# Designing a nanobody against a mycobacterial MmpS protein

The site on this MmpS family protein from Mycobacteriaceae poses a problem of mixed chemistry. Its strands expose aliphatic and aromatic side chains among polar and charged ones, and a binder must cover the greasy patches without leaving polar groups unpartnered.

Target sequence: MRDTFGVNGGAGSGEGNAGDTKPFHPKHITYEITGVPDGTVDANYRDENGQPHLVDGVPLPWSFTIVTTLPSMSANIVAQGSTTVHALRCRVIVDGEVRDDRNSSEYQPFIYCLVKSV

Starting nanobody: QVQLQESGGGLVQAGGSLRLSCAASGHISGLKIMGWFRQAPGKEREFVGAITTSGDYTSYADSVKDRFTISRDNAKNTVYLEMNNLKPEDTAVYYCAAGFILSGHIVVEVLYAYWGQGTQVTVSS

The two are predicted to dock like this:
């Protein structure tokens, strides 16, 4: 059965089976969203099980840290700012390293940060 | 938390029609957008069309405009893709997708958090 899933346009998992052993050191993934001015966002992020998780109408600045033992995981966050927000910044930080960092300055800004495989 | 099941795919002659269905189940009360993407062998997946769950807005890729119609049955939480005047280049796996965030960036795959398994459409010449 083929797994034809996800934002990466194909298979249900990201990278292949590299590193099938369980990591002894779980990975810490932090999602951050900041806005100008402060306001709210609706955001969807990948949780510690690789599943989408919605947070709706949360105040900016917003951050959240998950701890995962999955050997290969996409760490993605998508966010839509409230009508009063003029700019958004997102970051995905894996074990203290910034892996994606983006800015959006548009009316009713939309932003996403993607880490293909942590 | 959200499951999407496509149905209605199959083999059809060029010029024919098919109707695809996508039933959404699970934690669906906050869905804002549902859409269709397709992937032909050896090609990247591409946007086909989308509809807001309010039903107020639909949009289509230029390649299917005027041949495909997307609609939604709110009572059944089901989105349909009516495909008319099918061409061999419409042959692809068709994926239903859904998202919880309403945005004008409807062709961007990352907007859609949930995806179906896909249904094969084959158009013979």
């Amino acid at each position: 059965m083929r797994d034809t899933f996800g934002v990466n346009g194909g298979a249900g998992s990201g990278e292949g089976n590299a590193g099938d052993t369980k990591p002894f050191h779980p990975k810490h993934i932090t999602y951050e969203i900041t806005g100008v001015p402060d306001g709210t966002v609706d955001a969807n992020y990948r949780d510690e099980n690789g599943q989408p998780h919605l947070v709706d109408g949360v105040p900016l600045p917003w951050s959240f840290t998950i701890v995962t033992t999955l050997p290969s995981m996409s760490a993605n966050i998508v966010a839509q700012g409230s009508t009063t927000v003029h700019a958004l910044r997102c970051r995905v930080i894996v074990d203290g390293e910034v892996r994606d960092d983006r800015n959006s300055s548009e009316y009713q800004p939309f932003i996403y940060c993607l880490v293909k495989s942590v | 938390q959200v499951q999407l099941q496509e149905s209605g795919g199959g083999l059809v002659q060029a010029g024919g029609s098919l109707r695809l269905s996508c039933a959404a189940s699970g934690h669906i009360s906050g869905l804002k957008i549902m859409g269709w993407f397709r992937q032909a062998p050896g090609k990247e997946r591409e946007f086909v069309g989308a509809i807001t769950t309010s039903g107020d807005y639909t949009s289509y890729a230029d390649s299917v405009k005027d041949r495909f119609t997307i609609s939604r049955d709110n009572a059944k939480n089901t989105v349909y893709l009516e495909m008319n005047n099918l061409k061999p280049e419409d042959t692809a796996v068709y994926y239903c997708a859904a998202g919880f965030i309403l945005s004008g960036h409807i062709v961007v795959e990352v907007l859609y958090a949930y995806w179906g398994q896909g249904t094969q459409v084959t158009v013979s010449s």

Numbering runs sequentially along each chain, not by an antibody scheme. Every structure and binding outcome here is predicted from a modelled interface, not measured. The nanobody starts out gripping the target through its CDR3 loop, where all substitutions lie unless noted. Each design is built on the running best and compared with it.

1. Phenylalanine 100 to lysine comes with glycine 104 to arginine. Phe100 rests on target Leu54, while Gly104 has no lasting contact. Is this variant predicted to bind worse than the starting design? No, it is predicted to bind better, and both substitutions carry forward. Lys100 still rests on Leu54, and Arg104 forms a salt bridge with target Glu106 and a hydrogen bond to the backbone of target Tyr107. These polar links probably help, though neither substitution is tested alone.

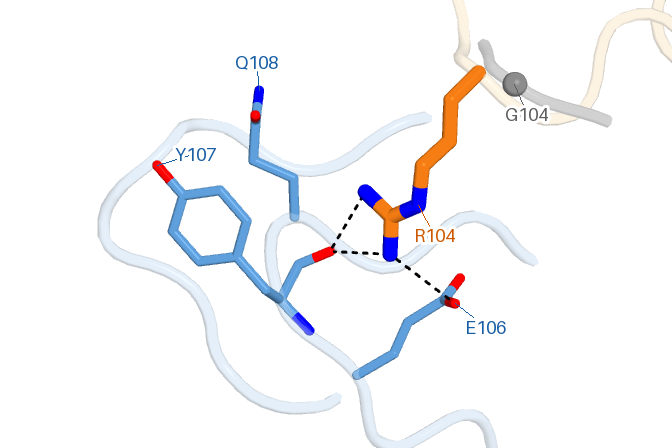
Glycine 104 to arginine, with the old residue gray, the new orange, and target Glu106, Tyr107 and Gln108 blue. Each close-up shows one of several predicted models, with close polar atoms joined by dashes; some don't hold up in repeat predictions, and the text doesn't count them.

2. Next come lysine 100 to phenylalanine, isoleucine 101 to phenylalanine, isoleucine 106 to leucine and valine 110 to glutamate. On the target, Lys100 touches Leu54; Ile101 touches Asp42, Ala43, Asn44, Leu54, Val78 and Gln80; and Val110 touches Val78, Tyr112 and Leu114. Ile106 has no steady partner. Do these weaken the predicted interaction? No, it tightens, and all four are kept. Phe100 adds target Asn44, Phe101 trades Leu54 for target Ala79 and Phe110, and Glu110 keeps Leu114 while pairing with target Lys116. Broader ring packing and charge pairing may both contribute.

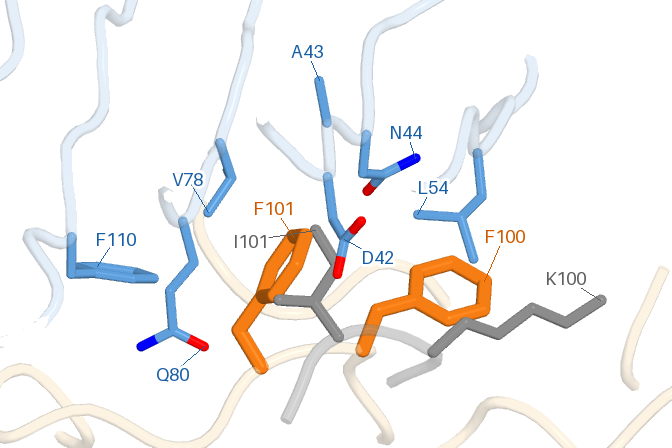
Isoleucine 101 and lysine 100 to phenylalanine, with target Asp42, Asn44, Leu54, Val78, Gln80 and Phe110.

3. This design combines glycine 30 to serine (CDR1), threonine 53 to valine (CDR2), phenylalanine 101 to isoleucine and glutamate 110 to alanine. Only the last two positions engage the target, Phe101 across the strands and Glu110 at Leu114 and Lys116. Is the set predicted to enhance affinity, reduce it or leave it alone? It is predicted to reduce it sharply. The pose shifts, Ile101 misses target Ala79 and Phe110, and Ala110 only grazes target Val78. Losing both ring and salt bridge is the likely cost.

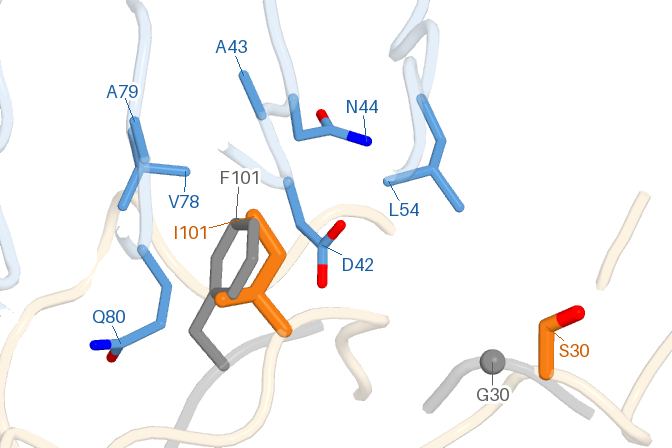
Phenylalanine 101 to isoleucine and glycine 30 to serine, with target Asp42, Asn44, Leu54, Val78, Ala79 and Gln80.

4. Glutamate 110 to aspartate accompanies tyrosine 114 to glutamate. Glu110 meets target Leu114 and Lys116, and Tyr114 lies against target Pro52. Is the modelled interaction likely to be reinforced? No, it is badly undermined. No reliable pose emerges, so contacts cannot explain the loss. Aspartate may be too short, or glutamate a poor cover for proline.

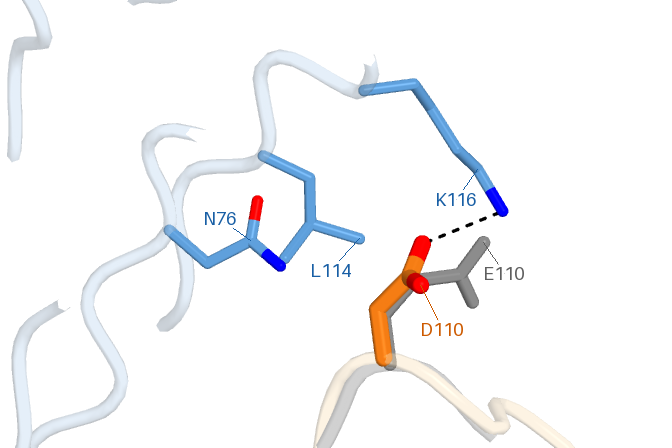
Glutamate 110 to aspartate, with target Asn76, Leu114 and Lys116.

5. Take phenylalanine 100 to tryptophan with leucine 111 to methionine. Phe100 covers target Asn44 and Leu54, and Leu111 sits against target Val78, Phe110 and Tyr112. Does this make a better predicted binder? No, a much worse one. Trp100 keeps the same partners, but Met111 retains only Phe110, and binder His105 leaves target Tyr112. Branched leucine may fill this patch better, although tryptophan's bulk could also matter.

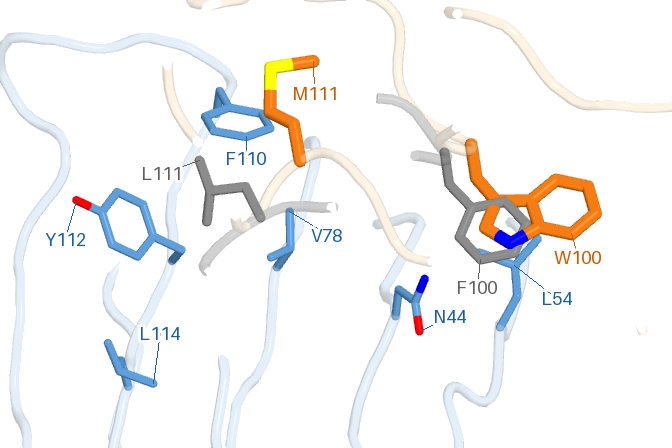
Leucine 111 to methionine and phenylalanine 100 to tryptophan, with target Asn44, Leu54, Val78, Phe110 and Tyr112.

6. Leucine 102 to valine alters a residue that only brushes target Gln80. Is it predicted to harm or help the complex? It helps, and Val102 joins the running best. Valine also just brushes Gln80, and Phe101 loses target Asn44, so the contacts do not explain the gain. A β-branched residue might favor the loop's bound shape.

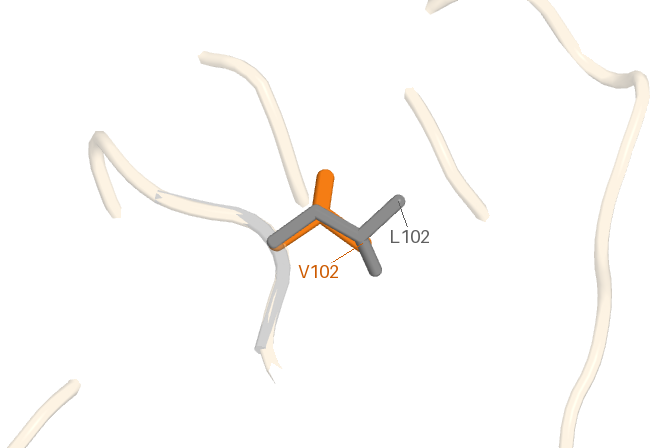
Leucine 102 to valine, with no target residue near enough to draw.

7. Phenylalanine 100 to arginine is paired with histidine 105 to arginine. Phe100 lies on target Asn44 and Leu54, while His105 hydrogen-bonds to target Glu106 and leans on target Phe110 and Tyr112. Is this variant predicted to bind worse than the running best? Yes, far worse, and its placement is too uncertain to read contacts. Since lysine was accommodated at 100 earlier, suspicion falls somewhat more on position 105.

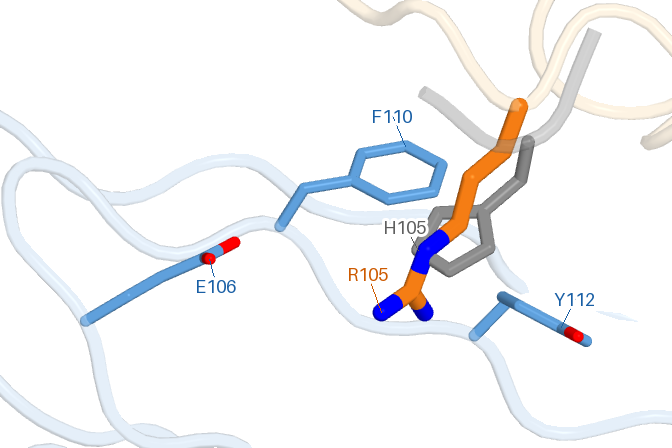
Histidine 105 to arginine, with target Glu106, Phe110 and Tyr112.

8. Here histidine 105 to arginine comes with lysine 32 to arginine (CDR1). His105 has the partners just described, and Lys32 has no steady one. Does the pair weaken the predicted interaction? Yes, greatly. Arg32 stays out of contact, Arg105 merely skims target Glu106 and Phe110, and Leu111 loses target Val78 and Tyr112. A compact ring that both packs and hydrogen-bonds seems to suit this spot better than a long cation.

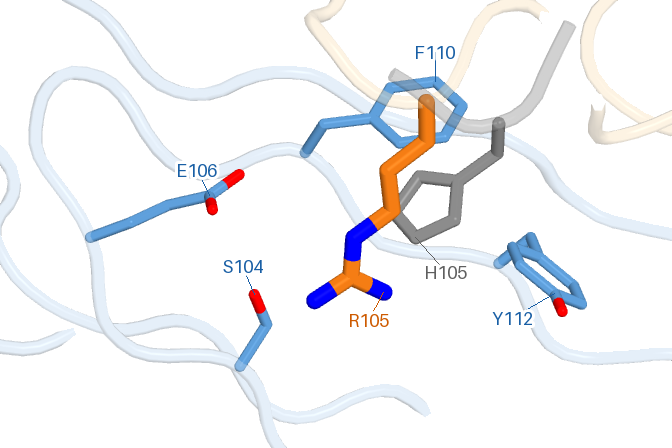
Histidine 105 to arginine, with target Ser104, Glu106, Phe110 and Tyr112.

9. Histidine 105 to arginine now joins tyrosine 112 to leucine. His105 links target Glu106 with the aromatic patch, while binder Tyr112 lightly touches target Arg46. Is the predicted effect affinity-enhancing, affinity-reducing or neutral? Strongly affinity-reducing. Arg105 hardly reaches Glu106, Leu112 has no steady contact, and Arg104 loses its salt bridge. Arg105 is never tested alone, but it is the common factor in these losses.

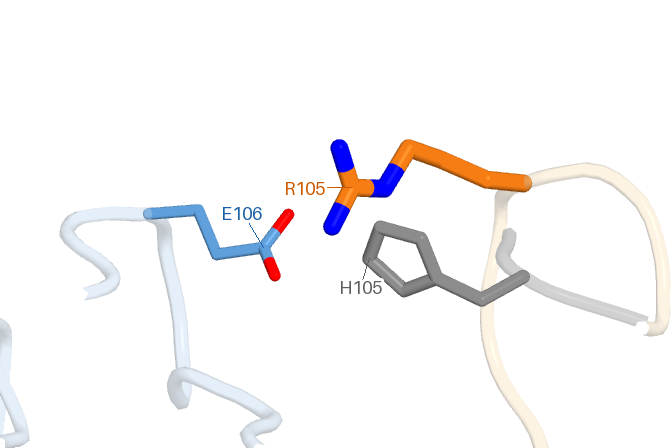
Histidine 105 to arginine beside target Glu106, with the old binder laid onto the new pose.

10. Glutamate 110 to tryptophan stands alone. In the running best, Glu110 rests on target Leu114, and its bridge to Lys116 no longer appears. Is the modelled interaction likely to be reinforced? No, it is severely undermined. Trp110 touches target Phe110, Tyr112 and Leu114, but the pose moves, and Phe101, His105 and Leu111 each lose a partner. The large ring probably gains its contacts by displacing the loop.

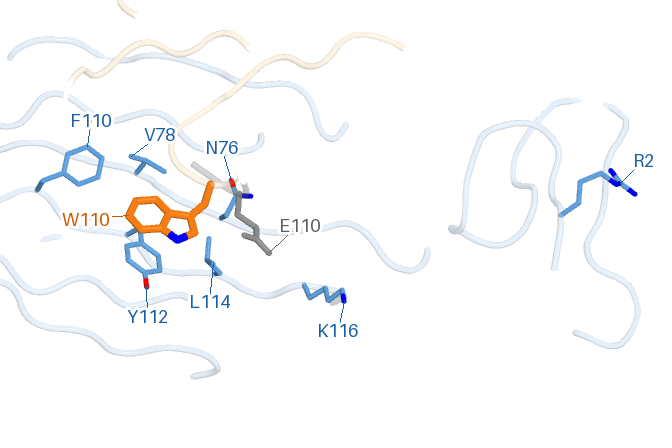
Glutamate 110 to tryptophan, with target Val78, Phe110, Tyr112, Leu114 and Lys116.

11. Consider phenylalanine 101 to leucine with histidine 105 to aspartate. Phe101 spans target Asp42, Ala43, Val78, Ala79, Gln80 and Phe110, and His105 bonds to target Glu106. Does this make a better predicted binder? No, a far worse one, with no dependable pose. Leucine may cover too little, and aspartate may repel Glu106, but neither idea can be checked against contacts.

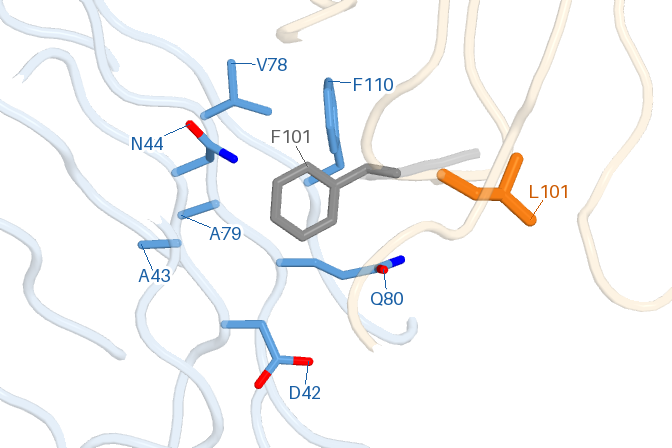
Phenylalanine 101 to leucine, with target Asp42, Ala43, Val78, Ala79, Gln80 and Phe110.

12. Glycine 30 to serine and isoleucine 33 to leucine, at CDR1 positions without steady contacts, accompany phenylalanine 101 to isoleucine and glutamate 110 to isoleucine. Phe101 spans the strands, and Glu110 touches target Leu114. Is the set predicted to be harmful or helpful? Very harmful. Ile110 adds target Asn76, Val78 and Tyr112, but Ile101 holds only Ala43, Val78 and Gln80, and His105 and Leu111 lose packing. Extra grease at 110 apparently cannot offset these losses.

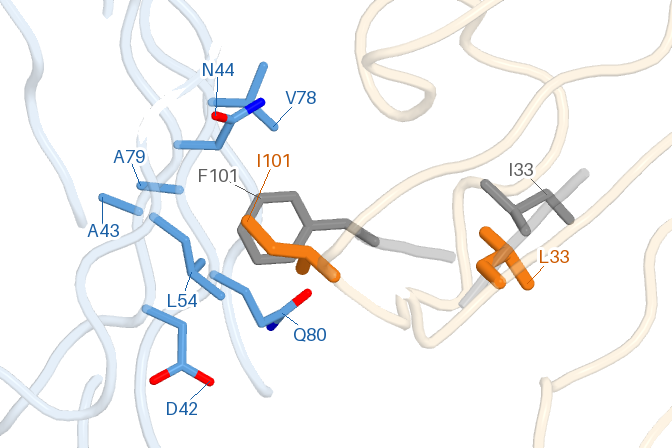
Phenylalanine 101 to isoleucine and isoleucine 33 to leucine, with target Ala43, Leu54, Val78, Ala79 and Gln80.

13. Tyrosine 114 to leucine replaces the ring lying on target Pro52. Is this variant predicted to bind worse than the running best? Yes, much worse. Binder Leu114 scarcely reaches Pro52, and Phe101 loses target Ala79. Aromatic faces stack well on proline, which probably explains why hydrophobicity alone falls short.

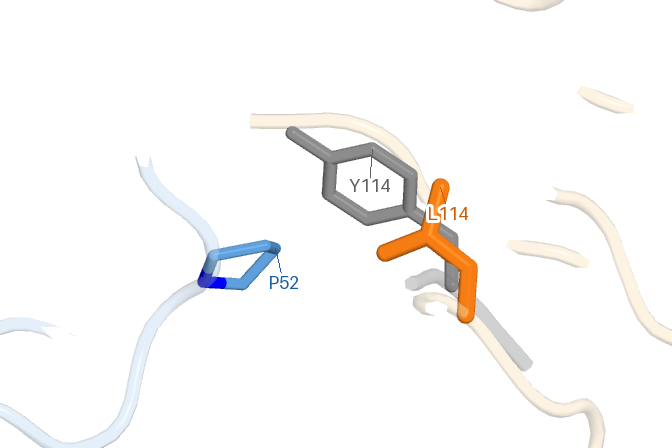
Tyrosine 114 to leucine, with target Pro52.

14. Threonine 53 to valine changes a CDR2 residue with no lasting target contact. Does it weaken the predicted interaction? No, that is essentially unaffected, and the running best keeps threonine. Val53 also stays clear of the target, so it is unlikely to have driven the loss in design 3.

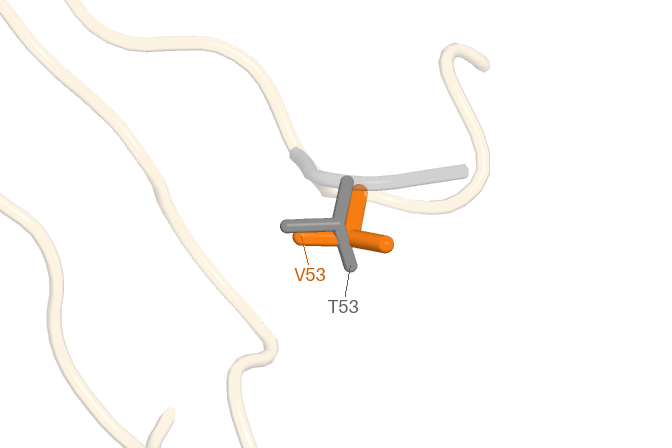
Threonine 53 to valine, with no target residue within drawing range.

15. Serine 103 to aspartate comes with valine 108 to methionine. Ser103 sits against target Phe110, and Val108 grazes target Tyr112 and Leu114. Is the pair predicted to raise, lower or preserve affinity? To lower it steeply. Asp103 keeps Phe110 but brings negative charge near target Glu106. Met108 settles on Tyr112, which His105 leaves, and binder Ala113 loses its backbone hydrogen bond to target Arg46. Repulsion and crowding are both plausible.

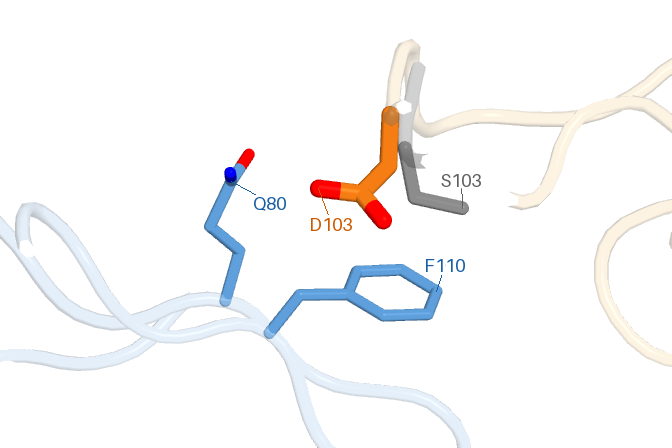
Serine 103 to aspartate, with target Gln80 and Phe110.

Design 6 is the overall best, with a confidently modelled interface and far better predicted binding than the start. It carries Phe101, Val102, Arg104, Leu106 and Glu110.

Final sequence: QVQLQESGGGLVQAGGSLRLSCAASGHISGLKIMGWFRQAPGKEREFVGAITTSGDYTSYADSVKDRFTISRDNAKNTVYLEMNNLKPEDTAVYYCAAGFFVSRHLVVEELYAYWGQGTQVTVSS

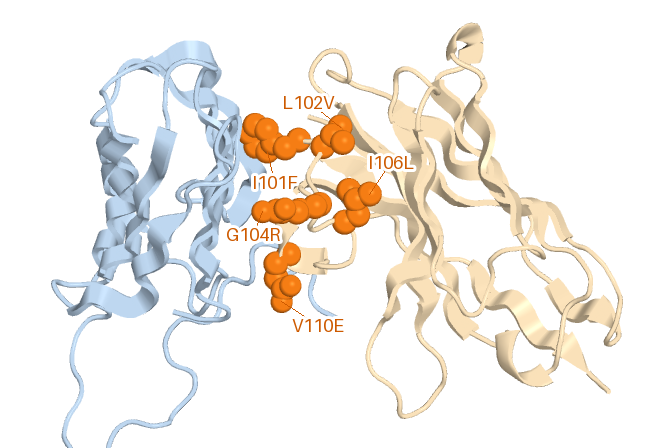
The final complex, with the target pale blue, the binder pale orange and side chains that differ from the start as orange spheres.

The predictions favor a CDR3 that lays rings across the strands: Phe101 over the target patch around Val78 and Gln80, Phe100 on target Asn44 and Leu54, and Tyr114 on target Pro52. Binder Leu111 fills in against target Val78, Phe110 and Tyr112. Target Glu106 is best met by Arg104 and His105, with small, neutral Ser103 nearby. They also favor valine at binder position 102 and glutamate at 110, beside target Leu114.

Single substitutions argue against tryptophan at binder position 110 and leucine at 114. With less certainty, because the substitutions came in groups, the predictions disfavor aliphatic residues at 101, arginine at 105, methionine at 111 and acids near target Glu106.